# A helical minibinder on a CheW-like domain

The starting design was a minibinder of 75 residues, folded into three helices, with its second helix lying along the target. That target was a CheW-like domain-containing protein from Gammaproteobacteria.

Target sequence: MSTVAEAPSTVLANIILPLSKSGLLLPNSAVAEVILAGQLSSAVSSPFLLGYMTWREQEIPLISFEGLLSGSLPDDLPLRQMAILHGITNRQKMPFFGLVLSGVPRMLRLRASDITPLDVEANPLIHSHVRAGDMALMIPDWDALEQEILAAL

Starting design: SPEISAPNRAVMRESKEQLEAAERATGGGPERSNPLLITLLRLNIRFFANFAEDDRLAREYKEALERLLARVEAG

The predicted pose of the binder on its target:
């Protein structure tokens, strides 16, 4: 006989950051704020660093995760929403960074039964490819992500 | 961020309560190991550690996540 209800015991508060063809699955606590991307304060030549913008009297780098994965920025970068994310790998150098989004973030409460691995070609910036319902998502390797951004600053 | 405090705090509070209720219902016994759950738990804990010094709810939730991680790793 089943000892306890077969329902999963875990509820994690996560957020999906939408990208063009997929999304990032992150803890809610990763996101400081979601805003519209404004004018960049400087232009850069980089496969993924779009430039810097002012947020709460700070200059923060704005990046494209897809540009980081593919090695080139998209040709058309319309005004988009961005997530201001907390840096945790080296907060003294980068307390925040911005990530351009393809749409509105979605909150997701997860049980263990809600996610399964996807068999996708490995990438050193991605810890896991997962499926949640009908969504294909990426859990980034956070230290690898921040180290790549830090190296480009 | 002030704007994160209302809706995201409510979700965090609810999630913490659900974790604690599940813990009481099972007596804190082992949970089935799941590599993806372990990955998400570790990432959540790292982010909440960023806030735990200044935010009591974040500290309590981080502690609940740590207890869950221990149960998953024991299973």
């Amino acid at each position: 006989m089943s000892t306890v209800a077969e329902a999963p015991s875990t509820v994690l508060a996560n957020i999906i950051l939408p990208l063009s063809k997929s999304g990032l699955l992150l803890p809610n606590s990763a996101v400081a704020e979601v805003i519209l991307a404004g004018q960049l304060s400087s232009a850069v030549s980089s496969p993924f660093l779009l430039g810097y913008m002012t947020w709460r009297e700070q200059e923060i780098p704005l990046i494209s995760f897809e540009g980081l994965l593919s090695g080139s920025l998209p040709d058309d970068l319309p005004l988009r929403q961005m997530a201001i994310l907390h840096g945790i790998t080296n907060r003294q150098k980068m307390p925040f960074f911005g990530l351009v989004l393809s749409g509105v973030p979605r909150m997701l409460r997860l049980r263990a039964s809600d996610i399964t691995p996807l068999d996708v070609e490995a990438n050193p910036l991605i810890h896991s490819h997962v499926r949640a319902g009908d969504m294909a998502l990426m859990i980034p390797d956070w230290d690898a992500l921040e180290q790549e951004i830090l190296a480009a600053l | 961020s002030p704007e994160i405090s209302a809706p995201n705090r409510a979700v965090m509070r609810e999630s913490k309560e659900q974790l604690e209720a599940a813990e009481r219902a099972t007596g804190g016994g082992p949970e089935r190991s799941n590599p993806l759950l372990i990955t998400l738990l570790r990432l959540n804990i790292r982010f909440f550690a960023n806030f735990a010094e200044d935010d009591r709810l974040a500290r309590e939730y981080k502690e609940a996540l740590e207890r869950l991680l221990a149960r998953v790793e024991a299973g």

Along the binder's second helix, Leu36 and Leu40 met target residues including Ile115, Val130 and Ile139, while Leu43 and Phe47 lay against the target's Pro27 and Trp142. Salt bridges joined binder Glu14 to target Arg109 and binder Arg46 to target Asp143. The third helix reached the target's Thr10.

All structures and binding outcomes described here came from computational prediction, and none was measured. Each candidate was made from the running best, initially the starting design, and replaced it only by ranking higher.

## The first helix near the target's N-terminal segment

The first candidate carried L19V, in the first helix, where Leu19 had grazed the target's Thr10 and Val11. The edit was predicted to weaken binding. Valine brushed target Val11 and Leu12, and the binder's own Val11 lost contact with target Met107. Valine suits helices less well than leucine, which may have shifted this one.

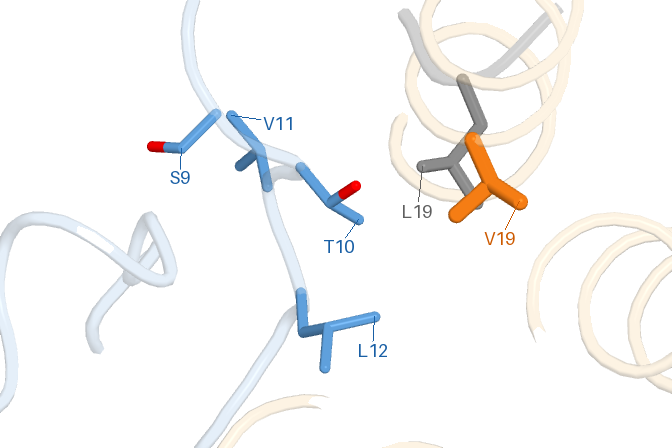
L19V beside target Ser9, Thr10, Val11 and Leu12, with the old side chain in gray, the new in orange and target residues in blue. Each close-up shows one of several predicted models, with close polar atoms joined by dashes; the text goes by what most predictions agree on, which may be fewer bonds.

## The face of the second helix

L40K changed a leucine that rested against the target's Leu25 and Ile139. This candidate ranked far lower. It could not be placed on the target with confidence, so its contacts were unknown. Burying a charge among hydrophobic side chains was the likely difficulty.

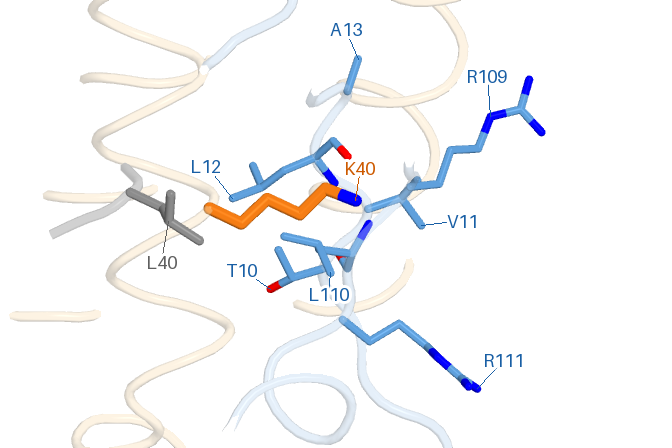
L40K, laid onto the earlier design's pose, with target residues including Leu12, Ala13, Arg109 and Leu110.

L40I put an isomer in place of the same leucine, next to target Leu25 and Ile139. It was predicted to be tolerated, with no clear gain, so leucine stayed. Isoleucine kept Ile139 and met target Leu110 instead of Leu25. Taken with the lysine result, this suggested that hydrophobic character mattered more here than exact shape.

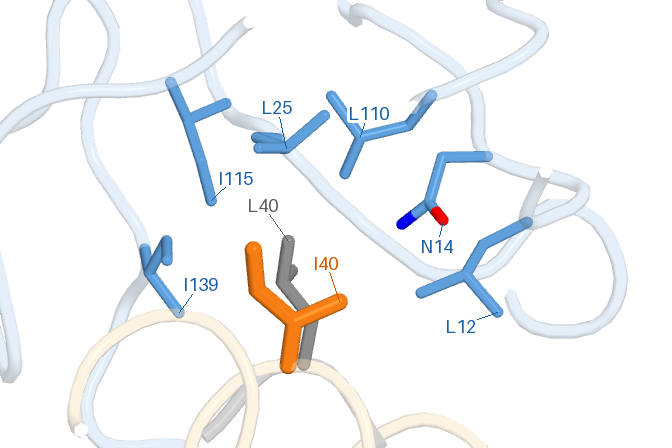
L40I among target Leu12, Leu25, Leu110, Ile115 and Ile139.

F47T replaced an aromatic ring that spread across the target's Pro27, Ser29, Ala30, Ile88 and Trp142. The change was predicted to be damaging. Threonine reached only Ser29, and binder Asn50 also lost target Ile88. A small polar side chain probably left this broad, mostly nonpolar patch uncovered.

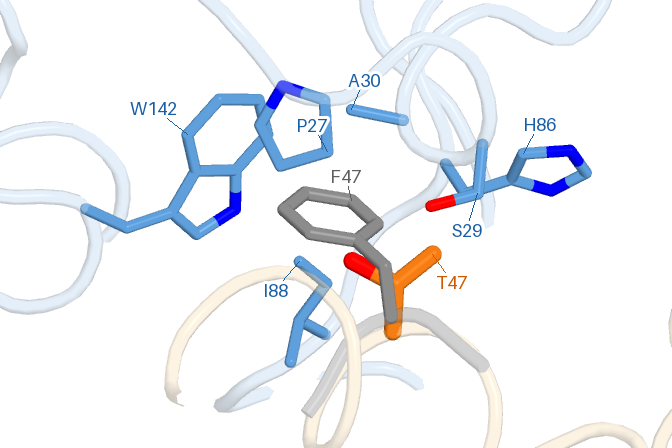
F47T with target Pro27, Ser29, Ala30, His86, Ile88 and Trp142.

T39S removed a methyl group from a threonine in contact with target His127 and Ile139. Binding was predicted to diminish. Serine retained His127 but no longer reached Ile139, so the methyl may have supplied useful nonpolar contact in this design.

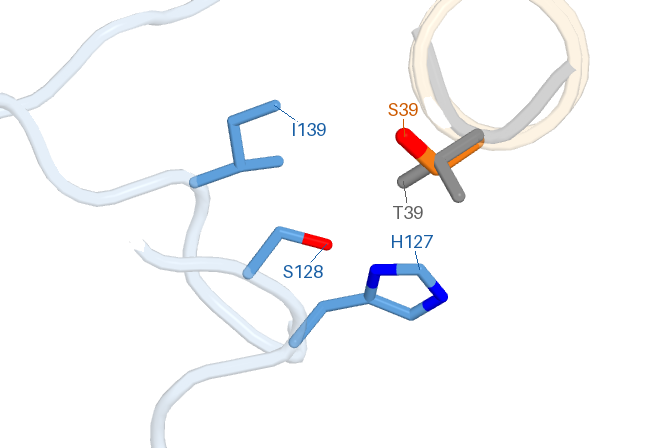
T39S beside target His127, Ser128 and Ile139.

In R46L, the original arginine leaned on target Ile88 and formed the salt bridge with Asp143. The candidate ranked about level and was not carried forward. Leucine gave up the bridge and lay against target Ile88 and Thr89. Perhaps the added contact compensated, or the bridge was worth little, as is common for charge pairs exposed to water.

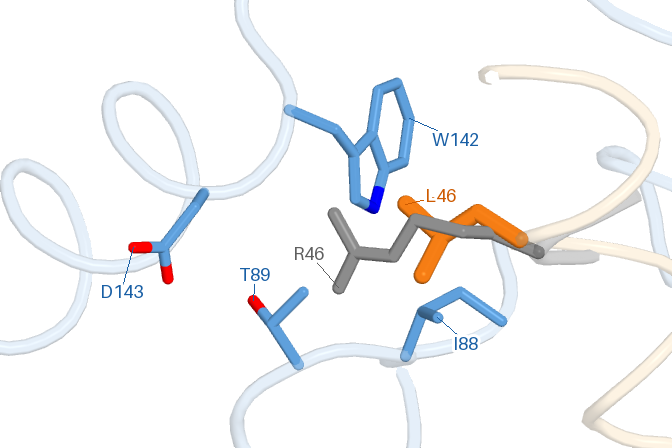
R46L with target Ile88, Thr89, Trp142 and Asp143.

N44E placed a longer, acidic side chain where asparagine had touched the target's Pro27. It was predicted to strengthen binding, and this candidate became the running best. Glutamate kept Pro27 and made a hydrogen bond to target Ser29. Elsewhere, binder Glu31 and Asn34 gained hydrogen bonds to target Thr10 and the backbone of Ile115, respectively, although some nonpolar contacts lapsed. The longer reach to Ser29 plausibly helped seat the helix.

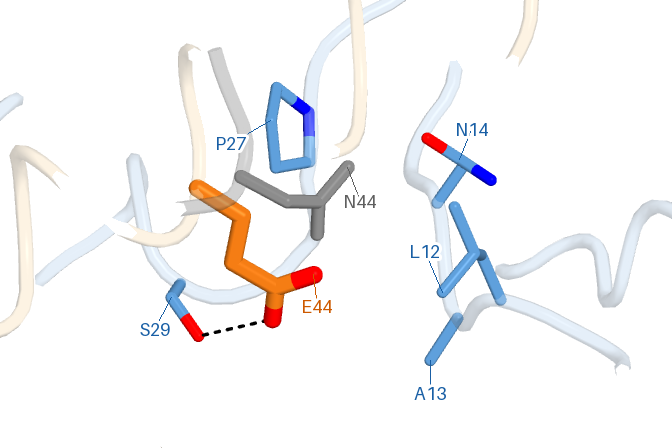
N44E beside target Leu12, Asn14, Pro27 and Ser29.

E44L then exchanged that glutamate, with its contacts to target Pro27 and Ser29, for a hydrophobic residue. The edit was predicted to be severely damaging, and Glu44 stayed. Leucine touched only Pro27. Hydrogen bonds also vanished from binder Asn8 to target Asn28 and Val31, and from binder Ser15 to target Arg109. The position seemed to favor a polar group long enough to reach Ser29.

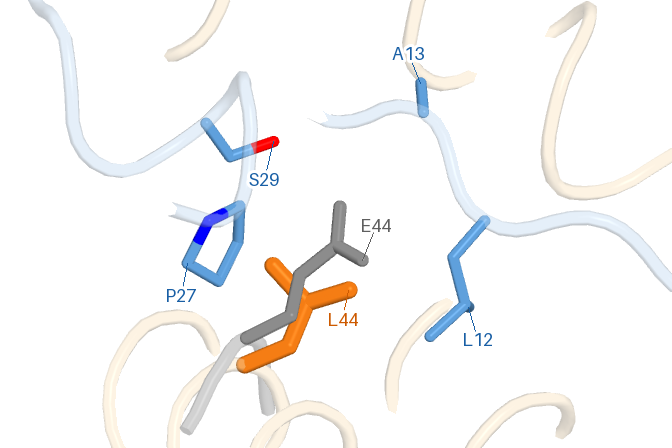
E44L beside target Leu12, Ala13, Pro27 and Ser29.

## The flanking helices

S15M altered a serine of the first helix that was hydrogen-bonded to target Arg109. Predicted binding was essentially unchanged, and serine was retained. Methionine lay across the target's Val11, Leu12 and Ala13, apparently trading a polar interaction for nonpolar contact of similar value.

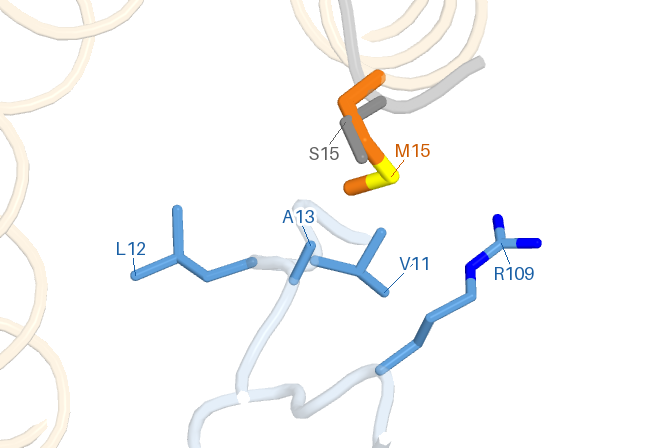
S15M with target Val11, Leu12, Ala13 and Arg109.

V11N changed the binder's Val11, which in the running best only skimmed target Ala13, Asn28 and Arg109. The candidate ranked lower. Asparagine made faint contact with target Asn28 and Met107, while binder Asn8 lost its hydrogen bond to Asn28. That loss, or asparagine's poor fit in helices, may have been responsible.

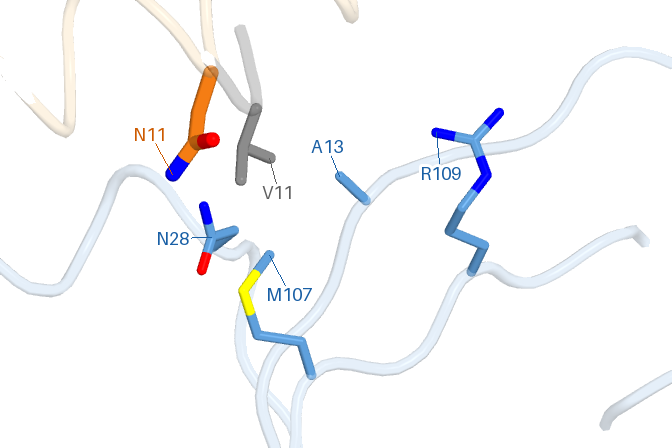
V11N near target Ala13, Asn28, Met107 and Arg109.

In the third helix, L68A shortened a leucine that sat against target Thr10. The edit was predicted to be advantageous and joined N44E in the running best. Alanine still touched Thr10, and binder Val11, Gln18 and Ala22 gained contacts with target Met107, Arg109 and Ser9, respectively. Binder Asn8 lost its hydrogen bonds, and Leu37 parted from target Leu12. Less bulk may have let the first helix settle more favorably against the target.

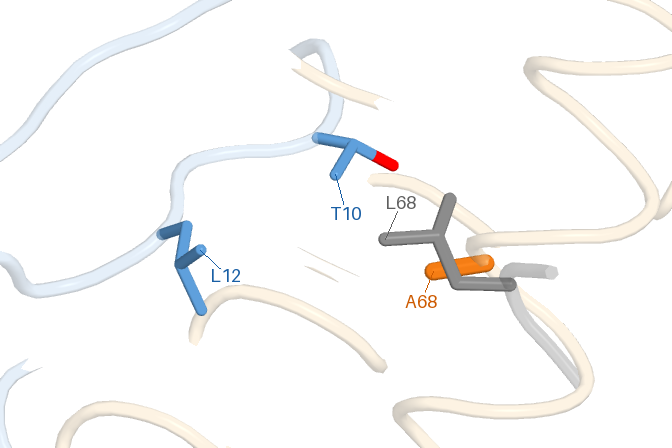
L68A beside target Thr10 and Leu12.

## Around the rim of the interface

L36Q introduced an amide near the start of the second helix, where leucine had contacted target Ile115, Thr116, Pro117 and Val130. It was predicted to be tolerated but was not adopted. Glutamine kept Ile115 and Val130, reached target Ile139 and hydrogen-bonded to Ser128. Binder Thr39 also gained a hydrogen bond to target His127. These polar interactions probably offset the contacts given up.

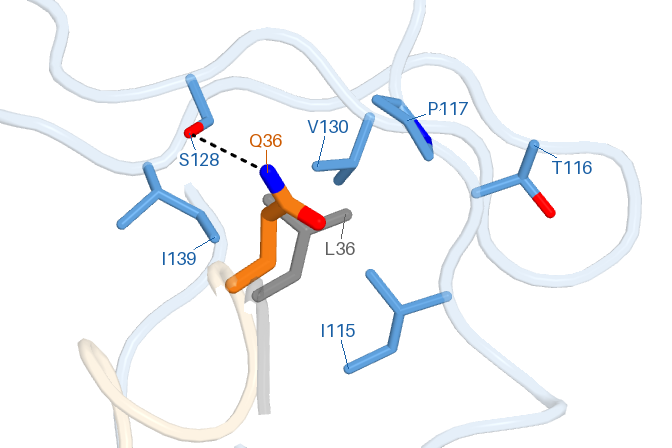
L36Q among target Ile115, Thr116, Pro117, Ser128, Val130 and Ile139.

E14D shortened the glutamate that formed the salt bridge with target Arg109. The ranking hardly moved, and glutamate remained. Aspartate lost the bridge and scarcely reached the arginine, which suggested that this charge pair contributed little.

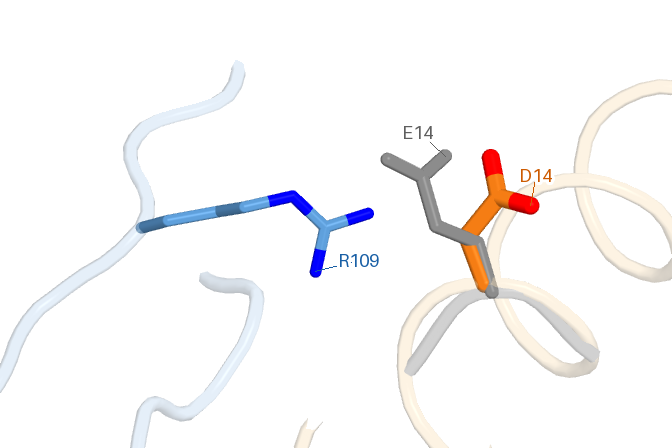
E14D opposite target Arg109.

E31D made the same shortening in the loop before the second helix, where glutamate hydrogen-bonded to both the backbone and side chain of target Thr10. The edit was predicted to be neutral and was left behind. Aspartate preserved those bonds and also touched target Ser9, so either length of acid appeared to serve.

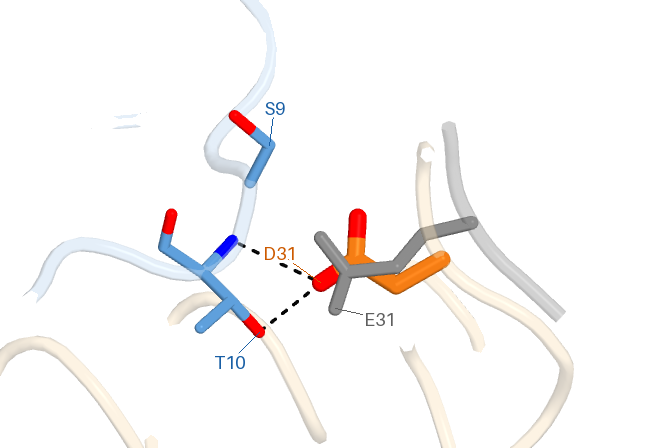
E31D beside target Ser9 and Thr10.

F48V replaced a ring on the second helix that pressed against target Ser29. It was predicted to boost binding and was carried forward with N44E and L68A. Valine made only glancing contact with Ser29, while binder Asn8 regained its hydrogen bond to the backbone of target Val31. A large ring may have crowded this small polar residue, though the contacts alone did not establish that.

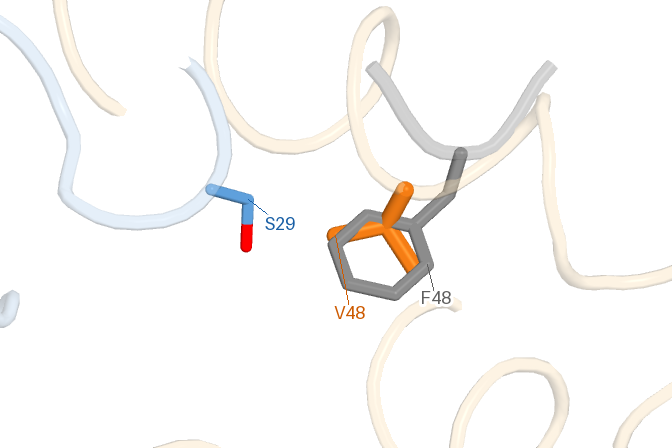
F48V next to target Ser29.

N50L changed an asparagine that lay against target Arg91 and hydrogen-bonded to it. This candidate ranked alongside the running best, which stayed in place. Leucine lost the bond but contacted target His86, Ile88 and Arg91, probably another even exchange of polar for nonpolar contact.

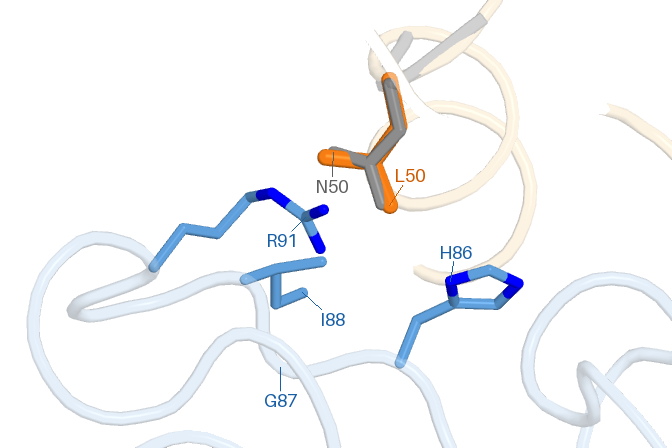
N50L with target His86, Gly87, Ile88 and Arg91.

## The interface as a whole

The best design of the series combined N44E, L68A and F48V. It ranked far higher than the starting design, and its interface was predicted with confidence.

Final design: SPEISAPNRAVMRESKEQLEAAERATGGGPERSNPLLITLLRLEIRFVANFAEDDRLAREYKEALERALARVEAG

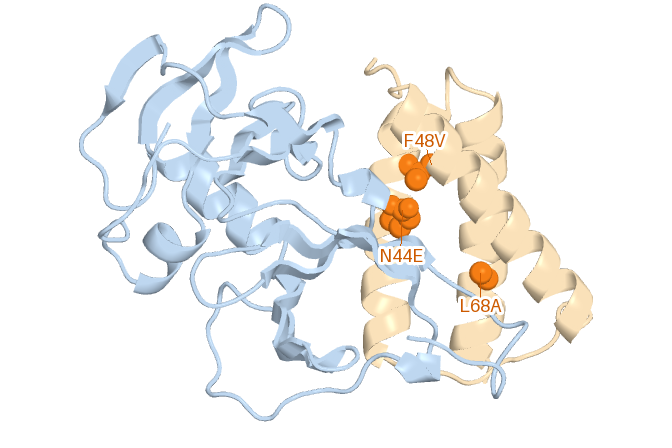
The final complex, with the target in pale blue, the binder in pale orange and the side chains changed by N44E, F48V and L68A as orange spheres.

The predictions favored a binder whose second helix carried the interface. That meant leucine or isoleucine at position 40 against target Ile139, a broad aromatic side chain at 47 over target Pro27, Ile88 and Trp142, and glutamate at 44 to hydrogen-bond with target Ser29. Threonine was preferred to serine at 39. Smaller side chains were favored beside the target's Ser29 and Thr10, with valine at binder position 48 and alanine at 68.

Binder positions 14, 15, 31, 36, 46 and 50 each accepted the alternative tried, and neither salt bridge appeared essential when removed alone. The predictions argued most strongly against lysine at 40 and leucine at 44. They also disfavored a small polar residue at 47, valine at 19 and asparagine at 11, even though the latter two positions had only light contact with the target when edited.